# Fitting a minibinder to the strands and loops of a (2Fe-2S)-binding protein

A protein surface that mixes exposed backbone with aromatic side chains poses a double chemical problem. Backbone groups need hydrogen-bond partners to replace the water that binding removes, while the rings need nonpolar neighbors of matching shape. The target here, a (2Fe-2S)-binding protein from Pseudomonadota, presented such a surface to a helical minibinder of 91 residues.

Target sequence, which may be one domain of the protein: MSYVTLCKAKNIMEGELAAFSIDGDDVMLVWPDGGEMKAFQGTCPHQKVPLWSTFNGRIITCQFHNWVFDGRTGKGLSPTGCELKEYPLRIEDGMVQVQLQP

Starting binder sequence: SQREGIRKIRSLVRQHSTMAPDGSLQALIPRFDAIDDSPPEEQGRLMEEVADEIERIFDSLLREMPEYAAAIERVRAQFRSLMAQFRAAAQ

Co-folded model of the target and the binder:
Amino acid sequence: MSYVTLCKAKNIMEGELAAFSIDGDDVMLVWPDGGEMKAFQGTCPHQKVPLWSTFNGRIITCQFHNWVFDGRTGKGLSPTGCELKEYPLRIEDGMVQVQLQP
Amino acid sequence: SQREGIRKIRSLVRQHSTMAPDGSLQALIPRFDAIDDSPPEEQGRLMEEVADEIERIFDSLLREMPEYAAAIERVRAQFRSLMAQFRAAAQ
Repeated sequence: MSYVTLCKAKNIMEGELAAFSIDGDDVMLVWPDGGEMKAFQGTCPHQKVPLWSTFNGRIITCQFHNWVFDGRTGKGLSPTGCELKEYPLRIEDGMVQVQLQP
Repeated sequence: SQREGIRKIRSLVRQHSTMAPDGSLQALIPRFDAIDDSPPEEQGRLMEEVADEIERIFDSLLREMPEYAAAIERVRAQFRSLMAQFRAAAQ
């Protein structure tokens, strides 16, 4: 229902990933090269552990496993057989906000 | 430039902020904003204070989560590389 605030929009740049822990949830803000900023789950889809990830502007890579995700869509890239949940995102009064509950 | 160096280090900390389960890395983010607002001649000293705290946090992570030492050390190496670039730009 409600949106929660993560950060000032000016603090995230194209090509970056930012990780947040808020209200017991881990969230990643991802802004792919040439794309739009999106919010994805920040935990592993299978094991409920944090995705300690790197991002090169296109591909999200988990530091512990050979799990890779498309930064534009959150879909797993072969052989990663899962995808990251996407959360609604808006920018209000210069603040990035996400809806963690449906 | 000096400001770009600060921005890159802030970006690395924010990217990996959940690596510290106690929130200690996430808690550092406002200090980077305060450094940006400081006079340029003070930014070097203030960044060194933050770097000392980041090193202490990494020392604590390695002590508390040795099973993740390789991943923690990879991020620490990236941090040290960016700090070296920052120090060079601040001269």

All structures and binding effects were computed rather than measured, and they may be mistaken.

In the starting model, helix 1 of the binder lay along the target strand running from E16 to S21. A binder loop and helix 4 met the target's loop residues W52, Q63 and F64. Each round edited the best binder so far, called the parent, and only a variant that ranked higher replaced it.

## Helix 1 and its neighbors across the interface

Round 1 made the edit H16W in helix 1, where the histidine only grazed target S53 and Q63. If this tryptophan was introduced, binding was predicted to weaken. The variant could not be placed reliably on the target, so its contacts were unknown. The larger ring may have needed more room than this position offered.

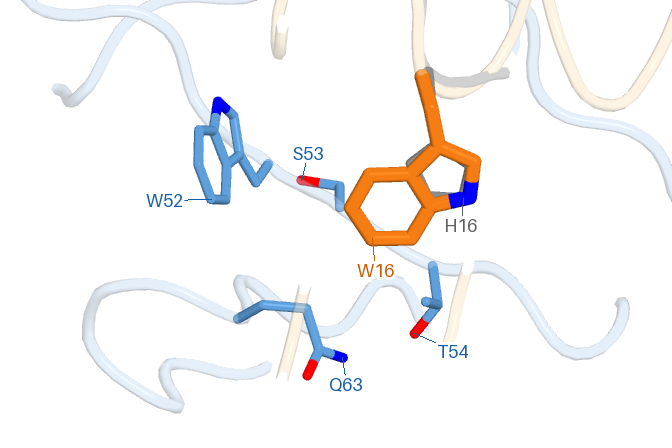
H16W is shown near target W52, S53, T54 and Q63, with the old side chain gray, the new one orange and the target's residues blue. Dashes in these pictures mark polar contacts in a single prediction; the discussion ignores those that don't recur across predictions.

Round 2 combined M19I/V75L. Binder M19 in helix 1 rested against target W52, and V75 in helix 4 brushed target Q63. The predictions suggested that the pair rendered the binder less potent than the parent. No dependable pose emerged. A branched isoleucine might follow the tryptophan surface less well than flexible methionine, but the effects of the two edits could not be separated.

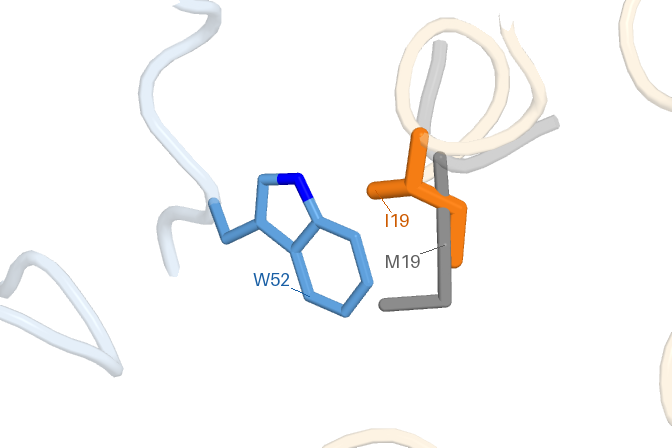
M19I is shown beside target W52.

Round 3 tested Q15I/M65F. Binder Q15 lay against target L17 and hydrogen-bonded to the backbone of S53, while M65 in the binder loop contacted target W52. Against the target, this form was predicted to perform far worse than the parent, and its placement was uncertain. Isoleucine has no side-chain group for that hydrogen bond, and a rigid phenyl ring might crowd target W52. Either change could have been responsible.

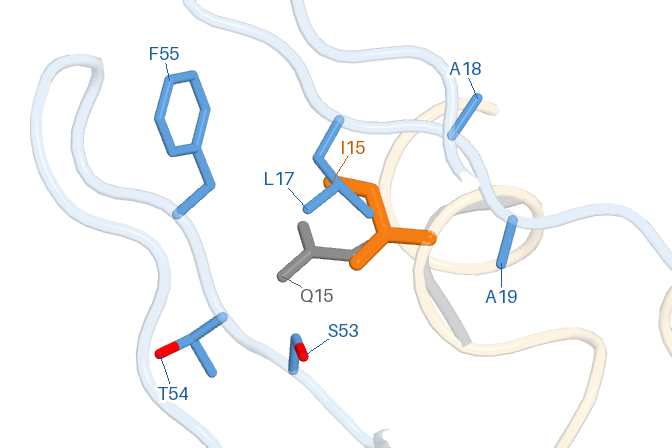
Q15I is shown near target L17, S53 and F55, with the variant laid onto the parent's pose.

Round 4 introduced R7Q/A71V. Binder R7 leaned on target M13 and formed a salt bridge with E16, and A71 in helix 4 sat against target W52 and F64. By prediction, the edits probably left the binder holding the target less tightly. The model gave no trustworthy contacts. Neutral glutamine cannot form a salt bridge, which suggested one cause, although the valine was never tested alone.

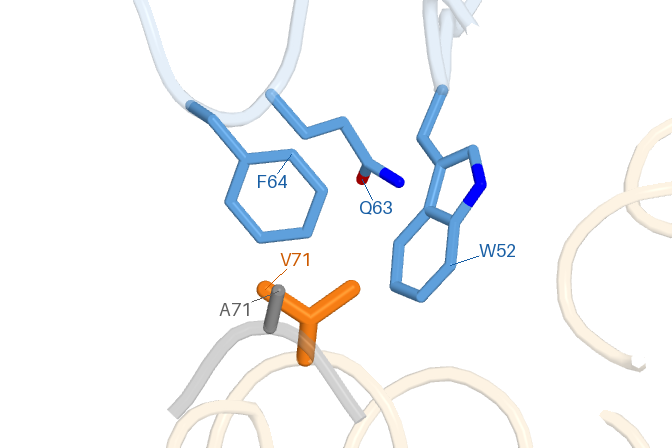
A71V is shown with target W52, Q63 and F64.

Round 5 made R7Y/Q26W, replacing the same arginine together with a helix 2 glutamine that hydrogen-bonded to the backbone of target S21. Our calculations indicated that the pair disfavored complex formation, and they settled on no clear geometry. Both edits put aromatic rings where flexible polar side chains had found partners, so the loss of either pairing was a plausible cost.

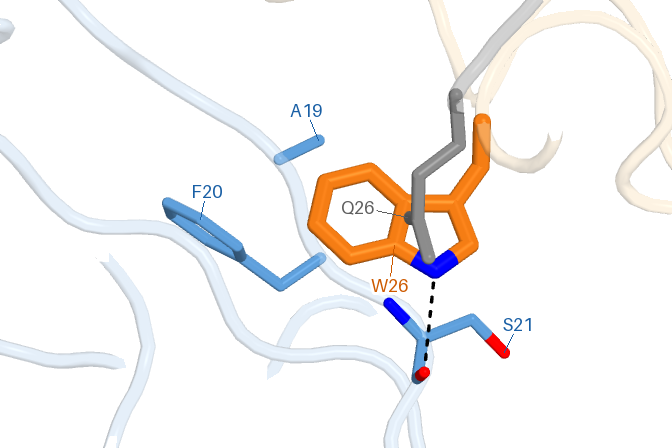
Q26W is shown beside target A19, F20 and S21.

## The binder loop at target W52 and F64

Round 6 made the single edit Y68V in the binder loop, where tyrosine lay against target W52 and F64. With valine introduced, binding was expected to weaken greatly. The complex was too uncertain to supply new contacts, but a short, branched side chain presumably could not cover the target's aromatic surface as a flat ring did.

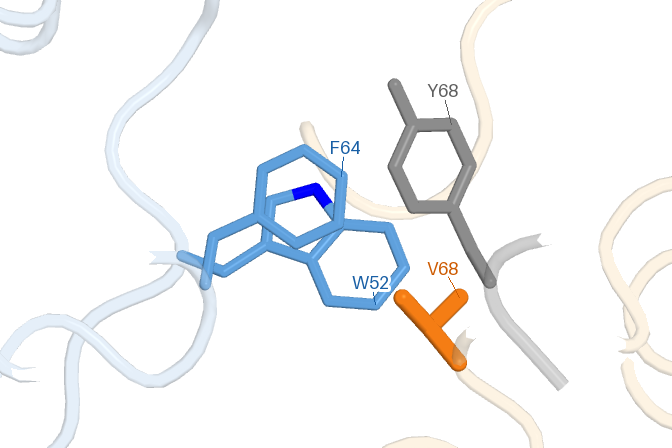
Y68V is shown with target W52 and F64.

Round 7 replaced that same tyrosine beside target W52 and F64 through Y68H. In the model, this edit rendered the binder more potent than the parent, and it was carried forward. Histidine kept the contact with target W52, though not with F64 in this structure. Taken with the valine result, this suggested that a flat ring mattered here and that a smaller one could fit well. The contacts alone did not explain its advantage over tyrosine.

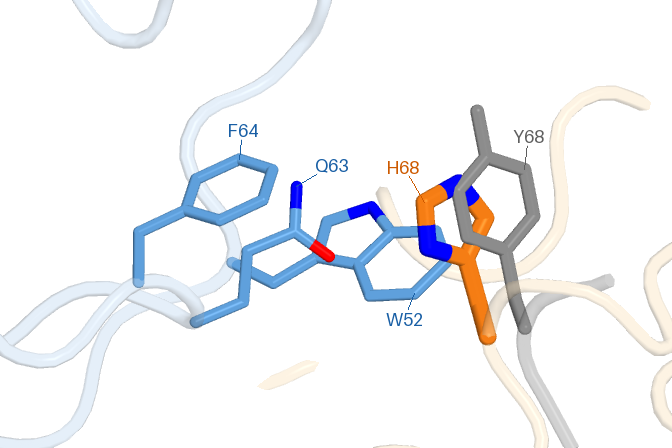
Y68H is shown with target W52, Q63 and F64.

## Helix 1 along the target strand

Round 8 added R7Y/Q15H to the new parent. Binder R7 still met target M13 and E16, and binder Q15 still touched target L17 and bonded to the S53 backbone. Against the target, this form was computed to perform far worse than the parent, with no reliable pose. Tyrosine removed the positive charge, and histidine may not have reproduced the hydrogen-bond geometry of glutamine. Both variants edited at position 15 fell sharply, but each carried a second edit.

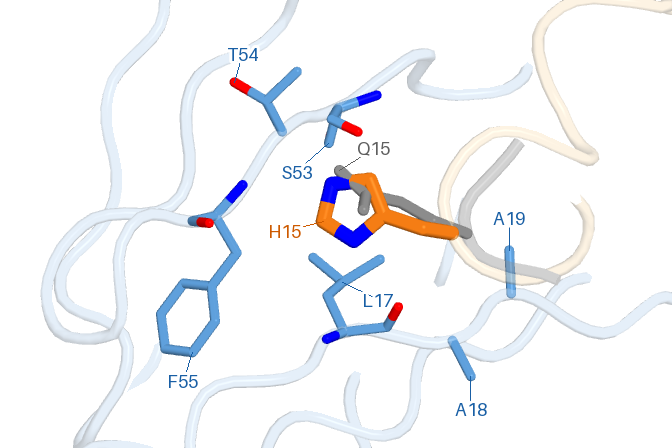
Q15H is shown near target L17, S53 and F55.

Round 9 tested S17D/M65L. Binder S17 hydrogen-bonded to the backbone of target A19, and binder M65 rested on target W52. The prediction was that these edits probably left the binder holding the target much less tightly. New contacts could not be assigned. A carboxylate is costly to strip of water and cannot donate a hydrogen bond as a hydroxyl can, though the branched leucine may also have contributed.

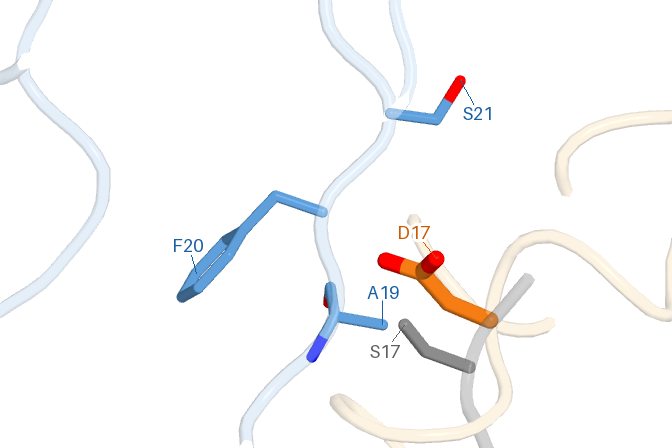
S17D is shown beside target A19, F20 and S21.

Round 10 introduced T18D, where the parent's threonine sat against target A19. Our calculations indicated that the edit strongly disfavored complex formation. Although the pose was unresolved, a likely reason was that aspartate removed the threonine methyl group and brought a charge onto a largely nonpolar patch.

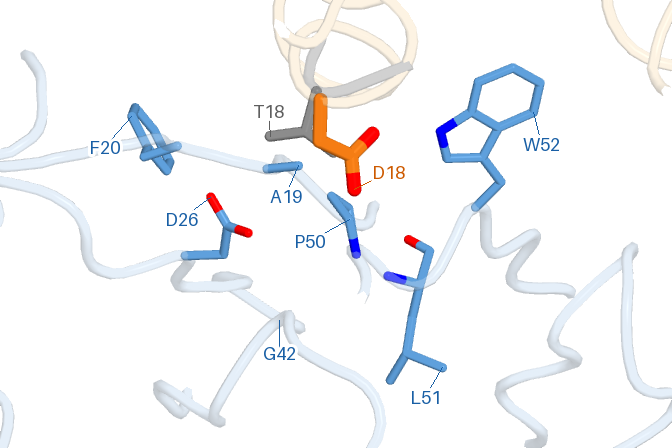
T18D is shown among target A19, F20, D26, P50 and W52.

Round 11 made the edit R14M. The arginine lay across target A18 and F20, and its backbone hydrogen-bonded to the backbone of target A19. If methionine was introduced, binding was predicted to improve greatly, so R14M joined Y68H in the parent.

Binder M14 preserved those interactions and also reached target C7 and N11. Elsewhere, binder D33 in helix 2 gained a hydrogen bond to target N11. The arginine had probably been useful mainly for its hydrocarbon stem. Methionine offered a similarly flexible chain without a charged tip, which may have let this part of the interface close more snugly.

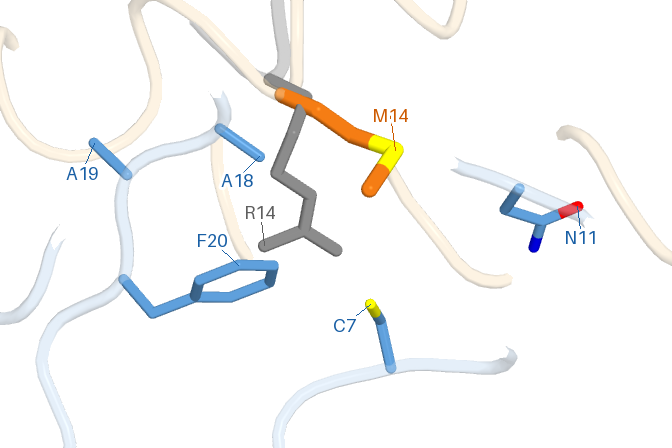
R14M is shown with target C7, N11, A18, A19 and F20.

Round 12 tested S17Y, replacing the serine that bonded to the target A19 backbone. The calculations suggested that tyrosine rendered the binder far less potent than the parent. No convincing arrangement of the complex was found. Tyrosine also bears a hydroxyl, but at the far end of a bulky ring, where it could probably not serve the same nearby partner.

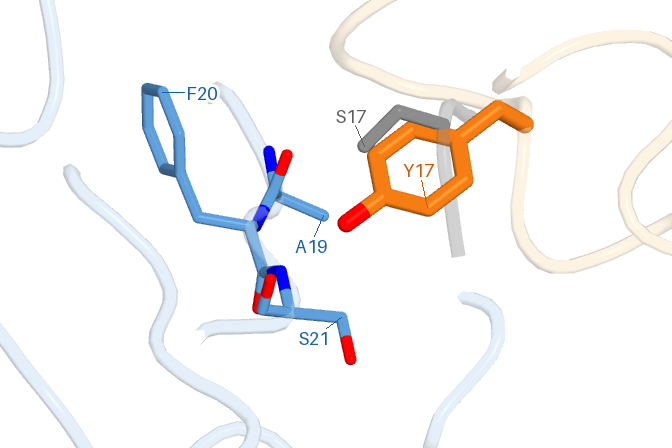
S17Y is shown beside target A19, F20 and S21.

Round 13 made S17N at the same contact with the target A19 backbone. Against the target, the asparagine form was predicted to perform worse than the parent. Binder N17 nevertheless kept the hydrogen bond, and binder R74 gained one to target Q63, so the contacts did not account for the decline. Every replacement tried at position 17 was larger than serine, which was at least consistent with limited space.

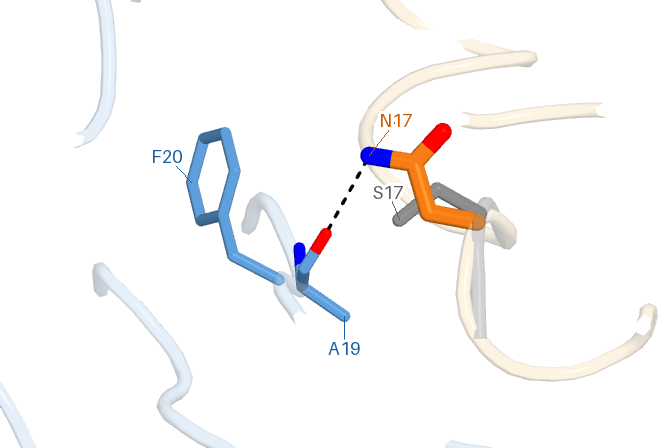
S17N is shown beside target A19 and F20.

## The patch around target C7 and F20

Round 14 introduced I29W in helix 2, where isoleucine made only glancing contact with target F20. By prediction, the edit probably left the binder holding the target about as tightly, and the parent was retained. The tryptophan settled against target C7 and F20. Binder M14, however, exchanged its contact with target F20 for one with I12, and binder S17 lost its bond to the target A19 backbone. The gains and losses may have canceled.

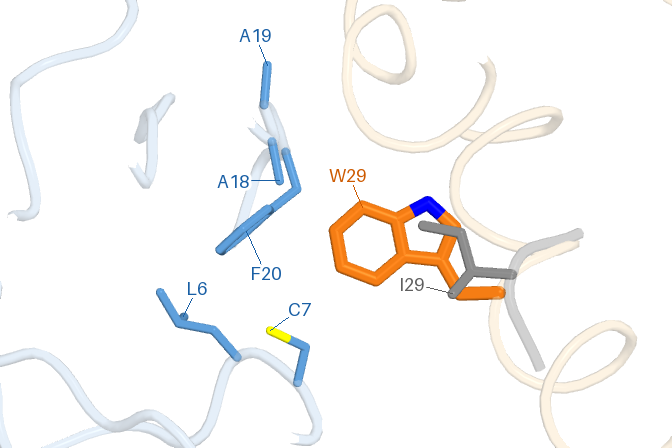
I29W is shown with target L6, C7 and F20.

Round 15 made the edit M14Y. The methionine touched target C7, N11, A18 and F20 and shared a backbone hydrogen bond with target A19. Our calculations indicated that tyrosine strongly disfavored complex formation. Yet it kept all those interactions, reached target I12 and hydrogen-bonded to target N11, while binder R10 lost its own bond to that asparagine. This exchange hardly explained so large a decline. The rigid, polar-tipped ring may have suited the patch less well than methionine despite touching more of it.

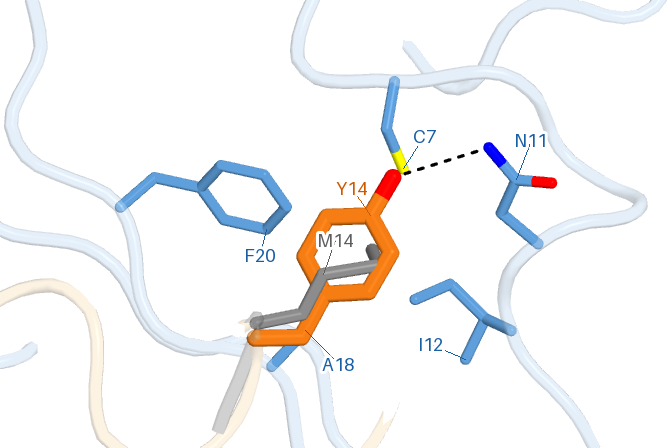
M14Y is shown with target C7, N11, I12, A18 and F20.

## The strand and loop faces together

Round 16 combined S11A/A71I. Binder S11 in helix 1 hydrogen-bonded to target E16, and A71 in helix 4 contacted target W52 and F64. With both edits introduced, binding was predicted to improve, and both passed into the parent.

Binder A11 gave up the hydrogen bond and only skimmed target E16. Binder I71 lay against target Q63 as well as W52 and F64, and binder R74 gained a hydrogen bond to target Q63. Isoleucine may have filled the space by the aromatic rings more fully, and alanine may have steadied helix 1, since it favors helices more than serine does. Neither edit was isolated, so the credit belonged to the pair.

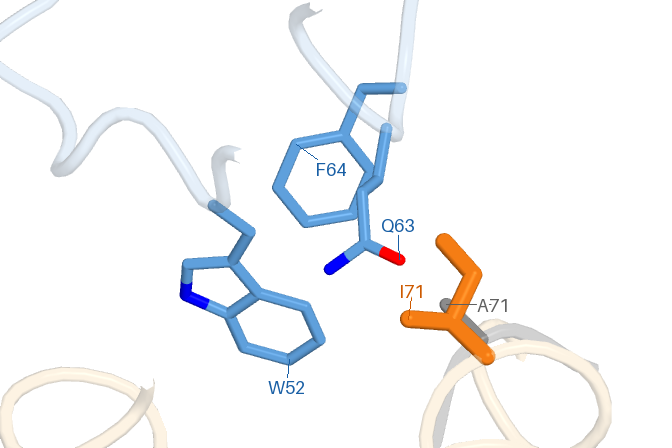
A71I is shown with target W52, Q63 and F64.

Round 17 tested M14Y/H68Y. In this parent, binder M14 touched target C7, N11 and A18 and kept its backbone bond to A19, while binder H68 met both target W52 and F64. The model suggested that the edits rendered the binder far less potent, and neither was kept.

Binder Y68 touched the same residues as the histidine, and binder Y14 added target I12, F20 and a hydrogen bond to N11. The losses lay elsewhere: binder Q15 no longer bonded to the target S53 backbone, binder Q26 left target F20, and binder D33 lost a salt bridge with target K8. Rounds 7 and 15 implied that both tyrosines could have contributed, perhaps by shifting how the binder sat on the target.

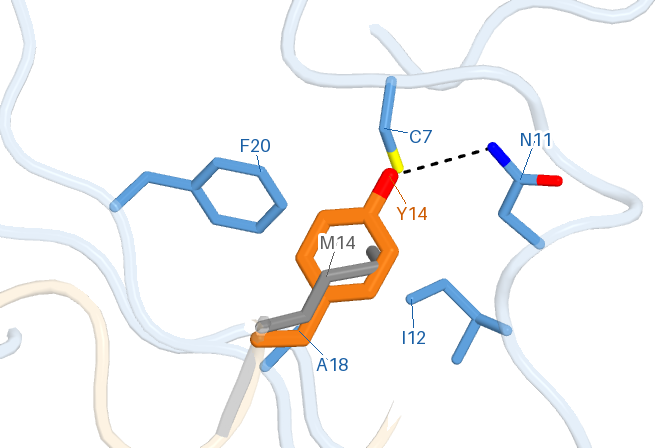
M14Y, from the variant with both edits, is shown with target C7, N11, I12, A18 and F20.

## The whole interface

The best design overall came from round 16. It carried S11A/R14M/Y68H/A71I, ranked far above the starting binder in predicted binding, and had a confidently modeled interface.

Final binder sequence: SQREGIRKIRALVMQHSTMAPDGSLQALIPRFDAIDDSPPEEQGRLMEEVADEIERIFDSLLREMPEHAAIIERVRAQFRSLMAQFRAAAQ

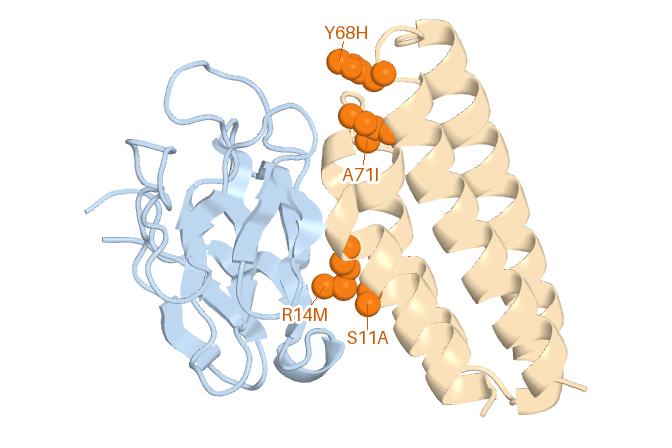
The whole final complex is shown with the target pale blue, the binder pale orange and the side chains that differ from the start as orange spheres.

Along the target strand, the predictions favored a flexible, nonpolar side chain at binder position 14, where methionine met target C7, N11 and A18. They also favored a small serine at 17 for the target A19 backbone, and threonine over aspartate at 18 beside target A19 and F20. At the target's W52 and F64, they favored a compact histidine ring at binder position 68, accompanied by nonpolar M19, M65, I71 and I72. The support for I71 came only in combination with A11.

Polar contacts completed the modeled interface. Binder R7 paired with target E16, binder D33 with target K8 and N11, and binder R74 with target Q63, while binder Q15 and Q26 bonded to the target backbone at S53 and S21. These appeared worth preserving, although none was tested by a lone edit.

The predictions argued against tryptophan at binder position 16, larger residues at 17, a negative charge at 18, valine at 68, and arginine or tyrosine at 14. Overall, they favored side chains that fitted the target's nonpolar patches while leaving the hydrogen bonds to its backbone intact.